Student: The target is the bacterial protein ApaG.

Target sequence: MPSYELTVQVRARYLSEQSEPEQGNYAFAYTITIRNTGDVPSQLISRHWVITDADDQVQEVSGLGVVGHQPLLPPGESFEYTSWATIKTPVGTMRGEYFCVAEDGHRFEAPIPEFALVMPRMLH

Starting minibinder sequence: MKIEKVILRGLSLKQAEKLVEEIKKRFGAEKKSFLVDGYYILKNKDFELDVEIYPENADDDLNDFLLEVFIFSDNPEEIREKVLKAYEEVR

The two are predicted to dock like this:
């Protein structure tokens, strides 16, 4: 039986140069590594994001590809990209999924595990 | 309806955001802003532009951005020319 799986790792960081905290704009970069951990070549087609801020305001975004690509990943291969998001509070979360199509036509979702967006606090 | 893609490179984040505002103004479009991937939808009765602002390099600084613009229109070449003109003036 074929297995269909893209595994997602995310690292996020605060962008102090692109943020305007006094105006309620907090920017973050996120770097995503997507690895085909299944046994069928599979293509990332689209993304779906759910972003929640500290005031429980939720937004959803869907779009084709990632940073201008719809990578086709053979088993064991990976794709890495960096993008960015803004929220209206210094803390929030992101989660979502990628919609994928395997080479044999099987459609599946690759979950994006929830990760935090956190502005670093000054100590003392 | 036709779909065209335009890629506009070599921009700072400020220039890229200014370009989105300039396109909005020149087309009299409504802008919908999203929190992720610098994603904007600019639309009016005649067309829609799906705009993404994303970094060209994965450097820590994120100082070099591009706009990927998808044009949904019955006459995308006219819209493309106006977008390119705004880009030249923002650079």
């Amino acid at each position: 039986m074929p297995s269909y799986e893209l595994t997602v790792q995310v690292r996020a960081r605060y962008l102090s140069e692109q943020s305007e905290p006094e105006q309620g704009n907090y920017a973050f970069a996120y770097t995503i590594t997507i690895r085909n951990t299944g046994d069928v070549p599979s293509q990332l087609i689209s993304r779906h994001w759910v972003i929640t801020d500290a005031d429980d305001q939720v937004q959803e975004v869907s779009g084709l590809g990632v940073v201008g690509h719809q990578p086709l990943l053979p088993p064991g291969e990976s794709f890495e990209y960096t993008s960015w998001a803004t929220i209206k509070t210094p803390v929030g979360t992101m989660r979502g999924e990628y919609f994928c199509v395997a080479e044999d036509g099987h459609r599946f979702e690759a979950p994006i595990p929830e990760f935090a967006l956190v502005m670093p606090r000054m100590l003392h | 309806m036709k779909i065209e893609k335009v890629i506009l490179r070599g921009l700072s984040l400020k220039q890229a955001e200014k370009l989105v505002e300039e396109i909005k103004k020149r087309f009299g479009a409504e802008k919908k802003s999203f929190l992720v991937d610098g994603y904007y939808i600019l639309k009016n009765k005649d067309f829609e532009l799906d705009v993404e602002i994303y970094p060209e390099n994965a450097d820590d600084d994120l100082n070099d951005f591009l706009l990927e613009v998808f044009i949904f229109s019955d006459n995308p070449e006219e819209i493309r020319e106006k977008v390119l003109k705004a880009y030249e003036e923002v650079r």

Tutor: All structures and binding changes here are computed predictions, unconfirmed by measurement.

Student: Binder loop residue V36 nestles against the target's Y30, W49, I51, V61 and M94. Is any binding benefit predicted from V36->D?

Tutor: None. It's a large predicted liability, and the design has no reliable placement on the target. Those neighbors form a hydrophobic pocket, where burying a charged carboxylate is probably costly.

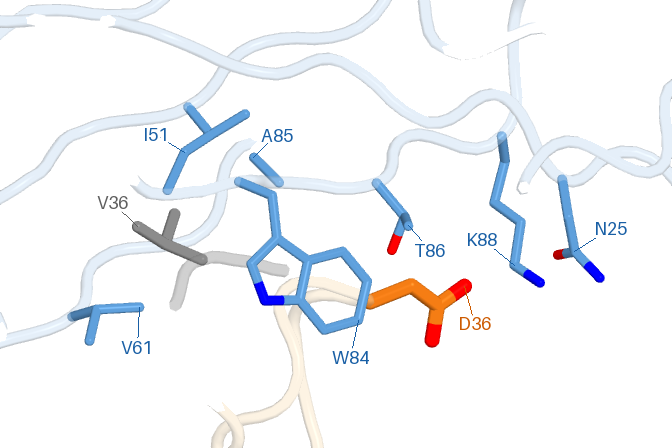
V36->D laid onto the parent's pose, with the old side chain gray, the new one orange, and target residues including I51, V61 and A85 blue. Dashes in these pictures mark polar contacts in a single prediction; a bond that most other predictions lack is treated as absent in the text.

Student: Binder loop residue D64 has no lasting contact with the target. Is D64->N expected to enhance or reduce affinity?

Tutor: It's expected to reduce it, and the binding mode becomes uncertain. The contacts don't explain why removing this charge matters.

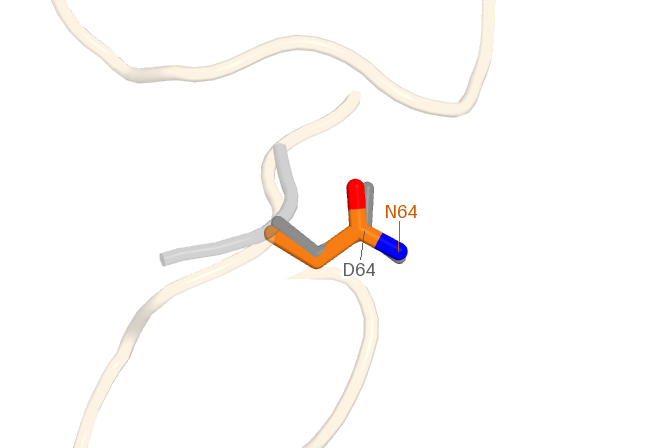
D64->N on the binder, with no target residue near enough to draw.

Student: Back at the binder valine facing the target's W49, I51 and V61, does V36->W tighten or loosen the modelled complex?

Tutor: It loosens it greatly, leaving no convincing bound arrangement. Tryptophan is hydrophobic but probably too bulky. Together with the aspartate result, this suggests the pocket needs something both nonpolar and compact.

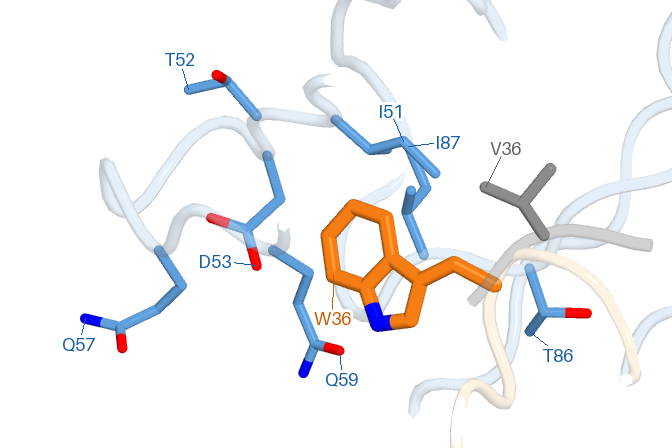
V36->W with target residues including I51, Q59 and T86.

Student: Binder loop residue D60 makes a salt bridge and a backbone hydrogen bond with the target's R13. Which way does predicted affinity move with D60->F?

Tutor: Sharply upward, and this design becomes the parent. F60 gives up the R13 links and lies against the target's L15, Q18, A29 and W84. Covering that largely nonpolar patch is probably worth more than an exposed ion pair.

Elsewhere, hydrogen bonds form from binder K5 to the target's G68 backbone, from binder D37 to target W49, and from binder Y54 to target R47. The binder's L13, V36 and I53 lose their packing against the target's Q18, Y30 and W84, respectively.

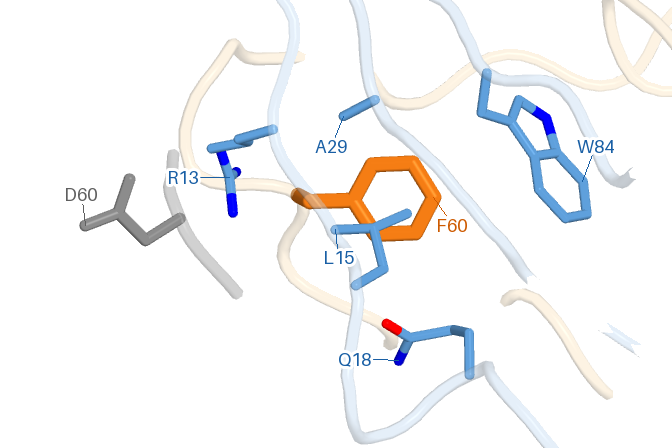
D60->F, with the old binder laid onto the new pose beside target R13, L15, Q18, A29 and W84.

Student: E17, in the binder's first helix, only grazes the target's W84. Is any binding benefit predicted from E17->K?

Tutor: None. It's a predicted liability. Lysine also just brushes W84, while binder D37 loses its hydrogen bond to target W49. That loss may contribute, but nothing local explains it.

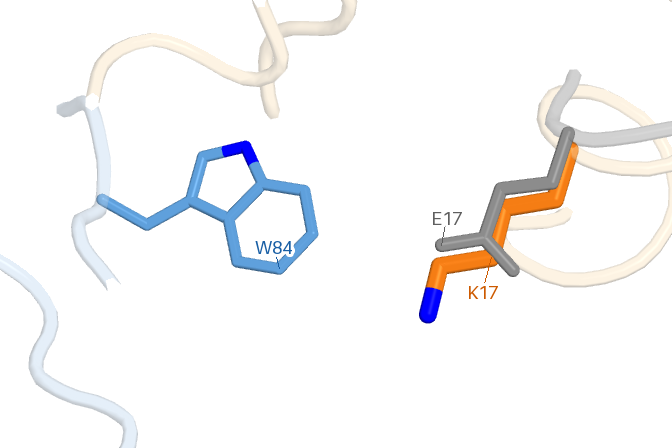
E17->K beside the target's W84.

Student: Binder loop residue A58 makes a backbone hydrogen bond to the target's R13. Is A58->Y expected to be affinity-enhancing or affinity-reducing?

Tutor: Expected to be strongly reducing. The tyrosine rests against the target's V67, Y81 and T82, and the R13 bond disappears. Binder F60 gains a backbone bond to target Q18, but binder D37 lets go of target W49, and binder Y54 of target R47 and S83. Accommodating the ring seems to disturb the surrounding interface.

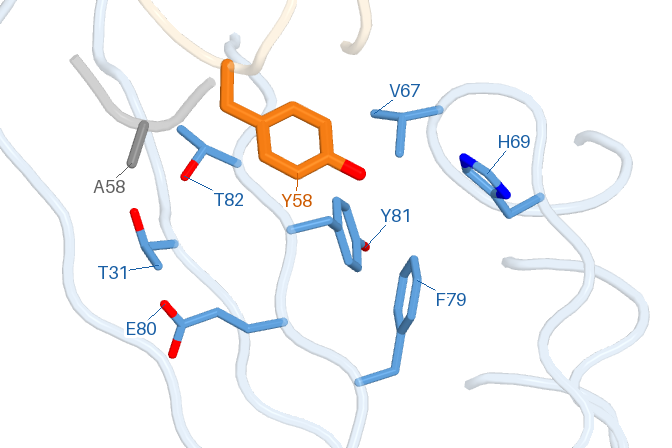
A58->Y with target residues including V67, Y81 and T82.

Student: F34, on the binder's second strand, leans on the target's Q59 and V61. Does F34->T tighten or loosen the modelled complex?

Tutor: It loosens it severely, and no dependable pose emerges. Threonine suits a strand, but is probably too short and polar to cover the surface under the ring.

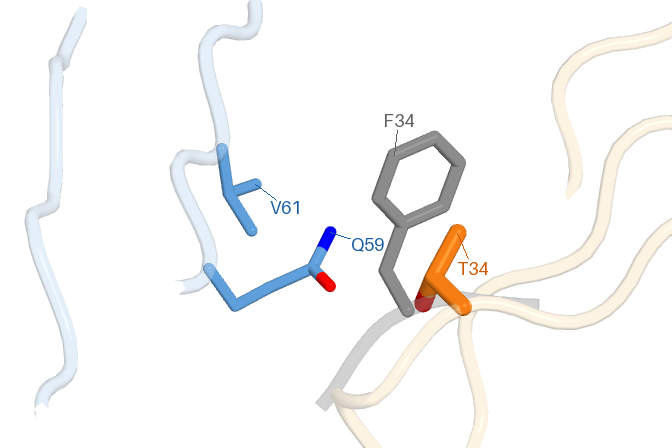
F34->T near the target's Q59 and V61.

Student: E68, on the binder's fifth strand, hydrogen-bonds to the backbone of the target's G68. Where does predicted affinity go with E68->H?

Tutor: Downward. Histidine touches that glycine without the hydrogen bond. The binder's D37, Y54 and P55 also lose contacts with the target's W49, R47 and S83, respectively, so the ring may nudge the binder out of position.

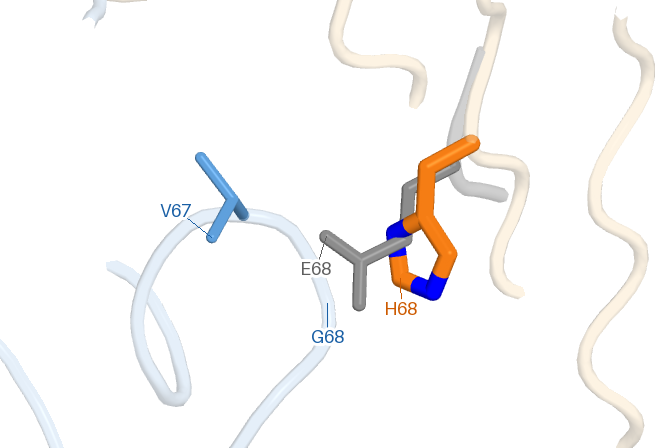
E68->H beside the target's V67 and G68.

Student: L13, in the binder's first helix, sits against the target's W84. Is any binding benefit expected from L13->K?

Tutor: None. It's a major predicted liability, and the binder's placement becomes unclear. Leucine probably shields the tryptophan ring from water, a role that suits a charged lysine poorly.

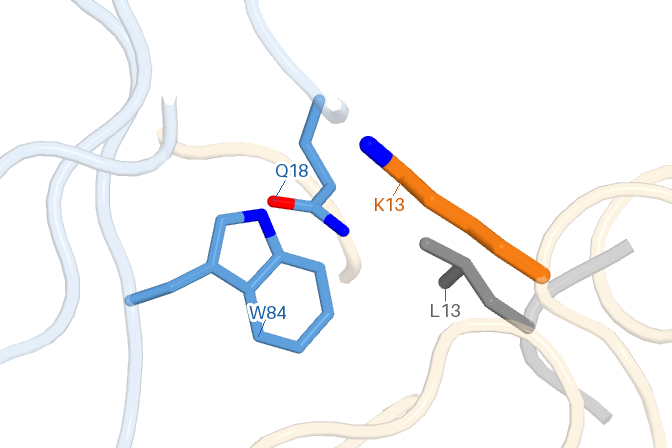
L13->K near the target's Q18 and W84.

Student: K5, on the binder's first strand, hydrogen-bonds to the target's G68 backbone. Is K5->N expected to enhance or reduce affinity?

Tutor: It's expected to enhance it, so the parent now carries D60->F + K5->N. Asparagine has no persistent target contact here, so the contacts don't account for the gain. Possibly, holding a long, flexible lysine in place costs more than its bond returns.

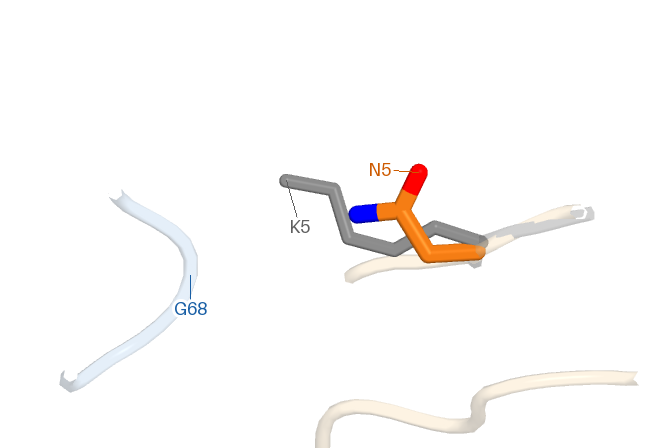
K5->N near the target's G68.

Student: Binder loop residue L35 touches the target's I51, Q59 and T86, with backbone hydrogen bonds to Q59 and T86. Does L35->Q tighten or loosen the modelled complex?

Tutor: Neither; predicted binding is about the same, and the parent keeps leucine. Glutamine retains the backbone bonds and Q59 packing, and trades the I51 and T86 packing for a hydrogen bond to T86's backbone. The exchange may balance out, or the main chain may matter most here.

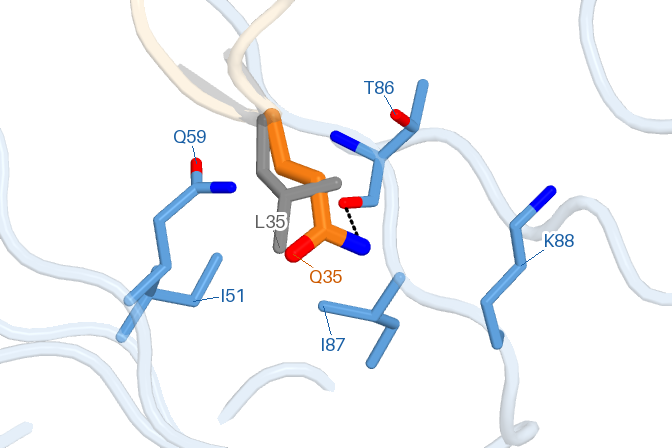
L35->Q with target residues including I51, Q59 and T86.

Student: Binder E17 still only skims the target's W84. Which way does predicted affinity move with E17->K now that the parent has N5?

Tutor: Essentially nowhere, and E17 stays. Lysine again hardly reaches W84, but this time binder D37 keeps its bond to target W49, which may explain the milder result. The charge reversal helps in neither setting.

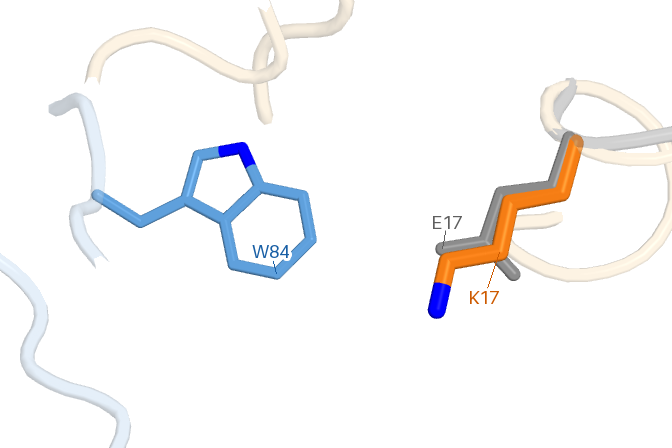
E17->K in the N5 parent, beside the target's W84.

Student: Binder F60 covers the target's L15, Q18, A29 and W84. Is any binding benefit predicted from F60->I?

Tutor: None. It's a large predicted setback, with no trustworthy bound structure. Being nonpolar is apparently not enough, as the shorter, branched isoleucine probably can't span the patch as a flat ring does.

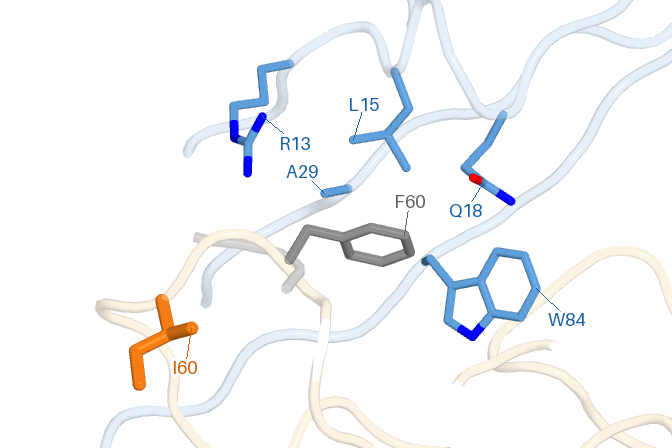
F60->I laid onto the parent's pose, with target R13, L15, Q18, A29 and W84.

Student: Binder loop residue D37 hydrogen-bonds to the target's Y30, W49 and S83, forms a salt bridge with R47, and pairs backbones with W84. Is D37->V expected to enhance or reduce affinity?

Tutor: It's expected to reduce it greatly. Valine keeps a backbone bond to W84 and contacts the target's W84, A85 and T86, but the carboxylate's network is gone. Binder F34 also slips off target V61, and binder V36 off target A85 and M94. The aspartate probably both anchors the loop and positions its hydrophobic neighbors.

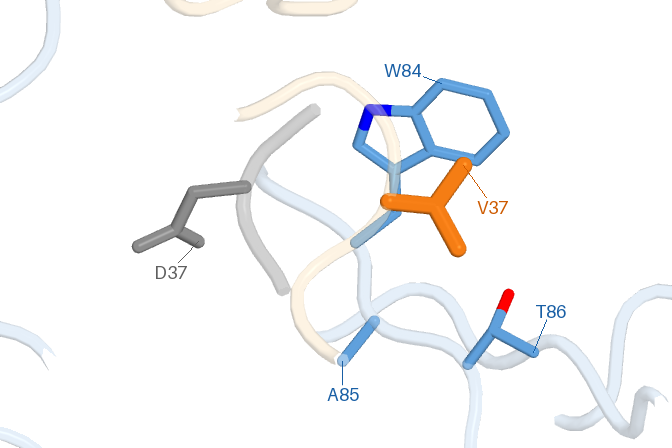
D37->V, with the old binder laid onto the new pose beside target W84, A85 and T86.

Student: Returning to the binder ring on the target's L15, Q18, A29 and W84, does F60->Y tighten or loosen the modelled complex?

Tutor: It loosens it drastically, and the binder can't be placed with confidence. Tyrosine adds only a hydroxyl, which may lack room or a hydrogen-bond partner. Alongside aspartate and isoleucine, this suggests the patch selects for both shape and nonpolar character.

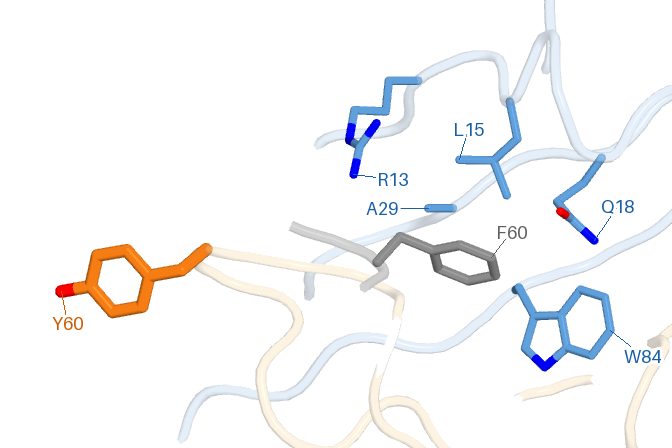
F60->Y laid onto the parent's pose, with target R13, L15, Q18, A29 and W84.

Student: Binder E68 still hydrogen-bonds to the target's G68 backbone. Which direction does predicted affinity take with E68->V?

Tutor: Upward, and the change is kept. Valine gives up that bond and fits against the target's V67 and G68, while binder N5 gains a hydrogen bond to the G68 backbone. A compact, nonpolar, strand-favoring residue probably suits this spot better than charged glutamate or bulkier histidine.

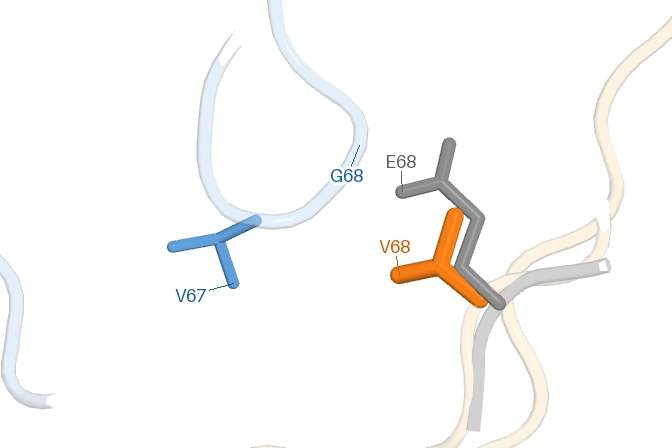
E68->V beside the target's V67 and G68.

Student: Which design is best overall?

Tutor: The one carrying D60->F + K5->N + E68->V, which is predicted to bind far better than the start.

Its sequence: MKIENVILRGLSLKQAEKLVEEIKKRFGAEKKSFLVDGYYILKNKDFELDVEIYPENADFDLNDFLLVVFIFSDNPEEIREKVLKAYEEVR

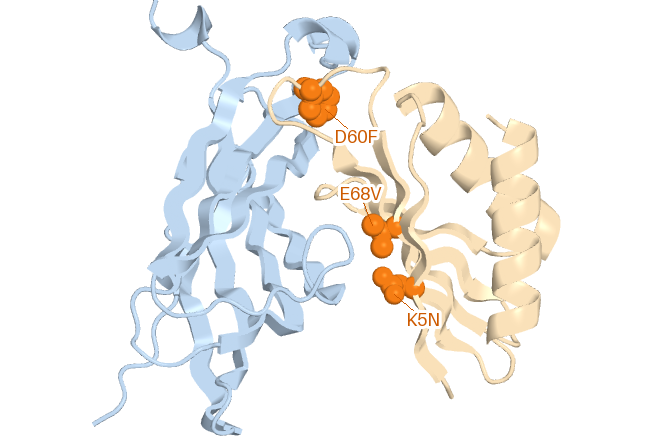
The final complex, with ApaG pale blue, the binder pale orange, and the side chains changed from the start as orange spheres.

Student: What does ApaG want from a binder?

Tutor: The predictions favor closely fitted hydrophobic side chains around a polar anchor. That anchor is the binder's aspartate at 37, engaging the target's Y30, R47, W49 and S83. Beside it, they favor a compact valine at 36 for the target's W49, I51, V61 and M94 pocket, and phenylalanine at 34 over target Q59 and V61. Binder position 35 bonds through its backbone and accepts leucine or glutamine.

Farther out, they favor phenylalanine at 60 on the target's L15, Q18, A29 and W84, leucine at 13 against that same tryptophan, and valine at 68 with asparagine at 5 by the target's V67 and G68 loop.

They argue against aspartate or great bulk at binder position 36, lysine at 13, threonine at 34, rings at 58 or 68, and even close substitutes for phenylalanine at 60. They also disfavor removing the carboxylate at 37, or the one at 64 despite its lack of steady target contact.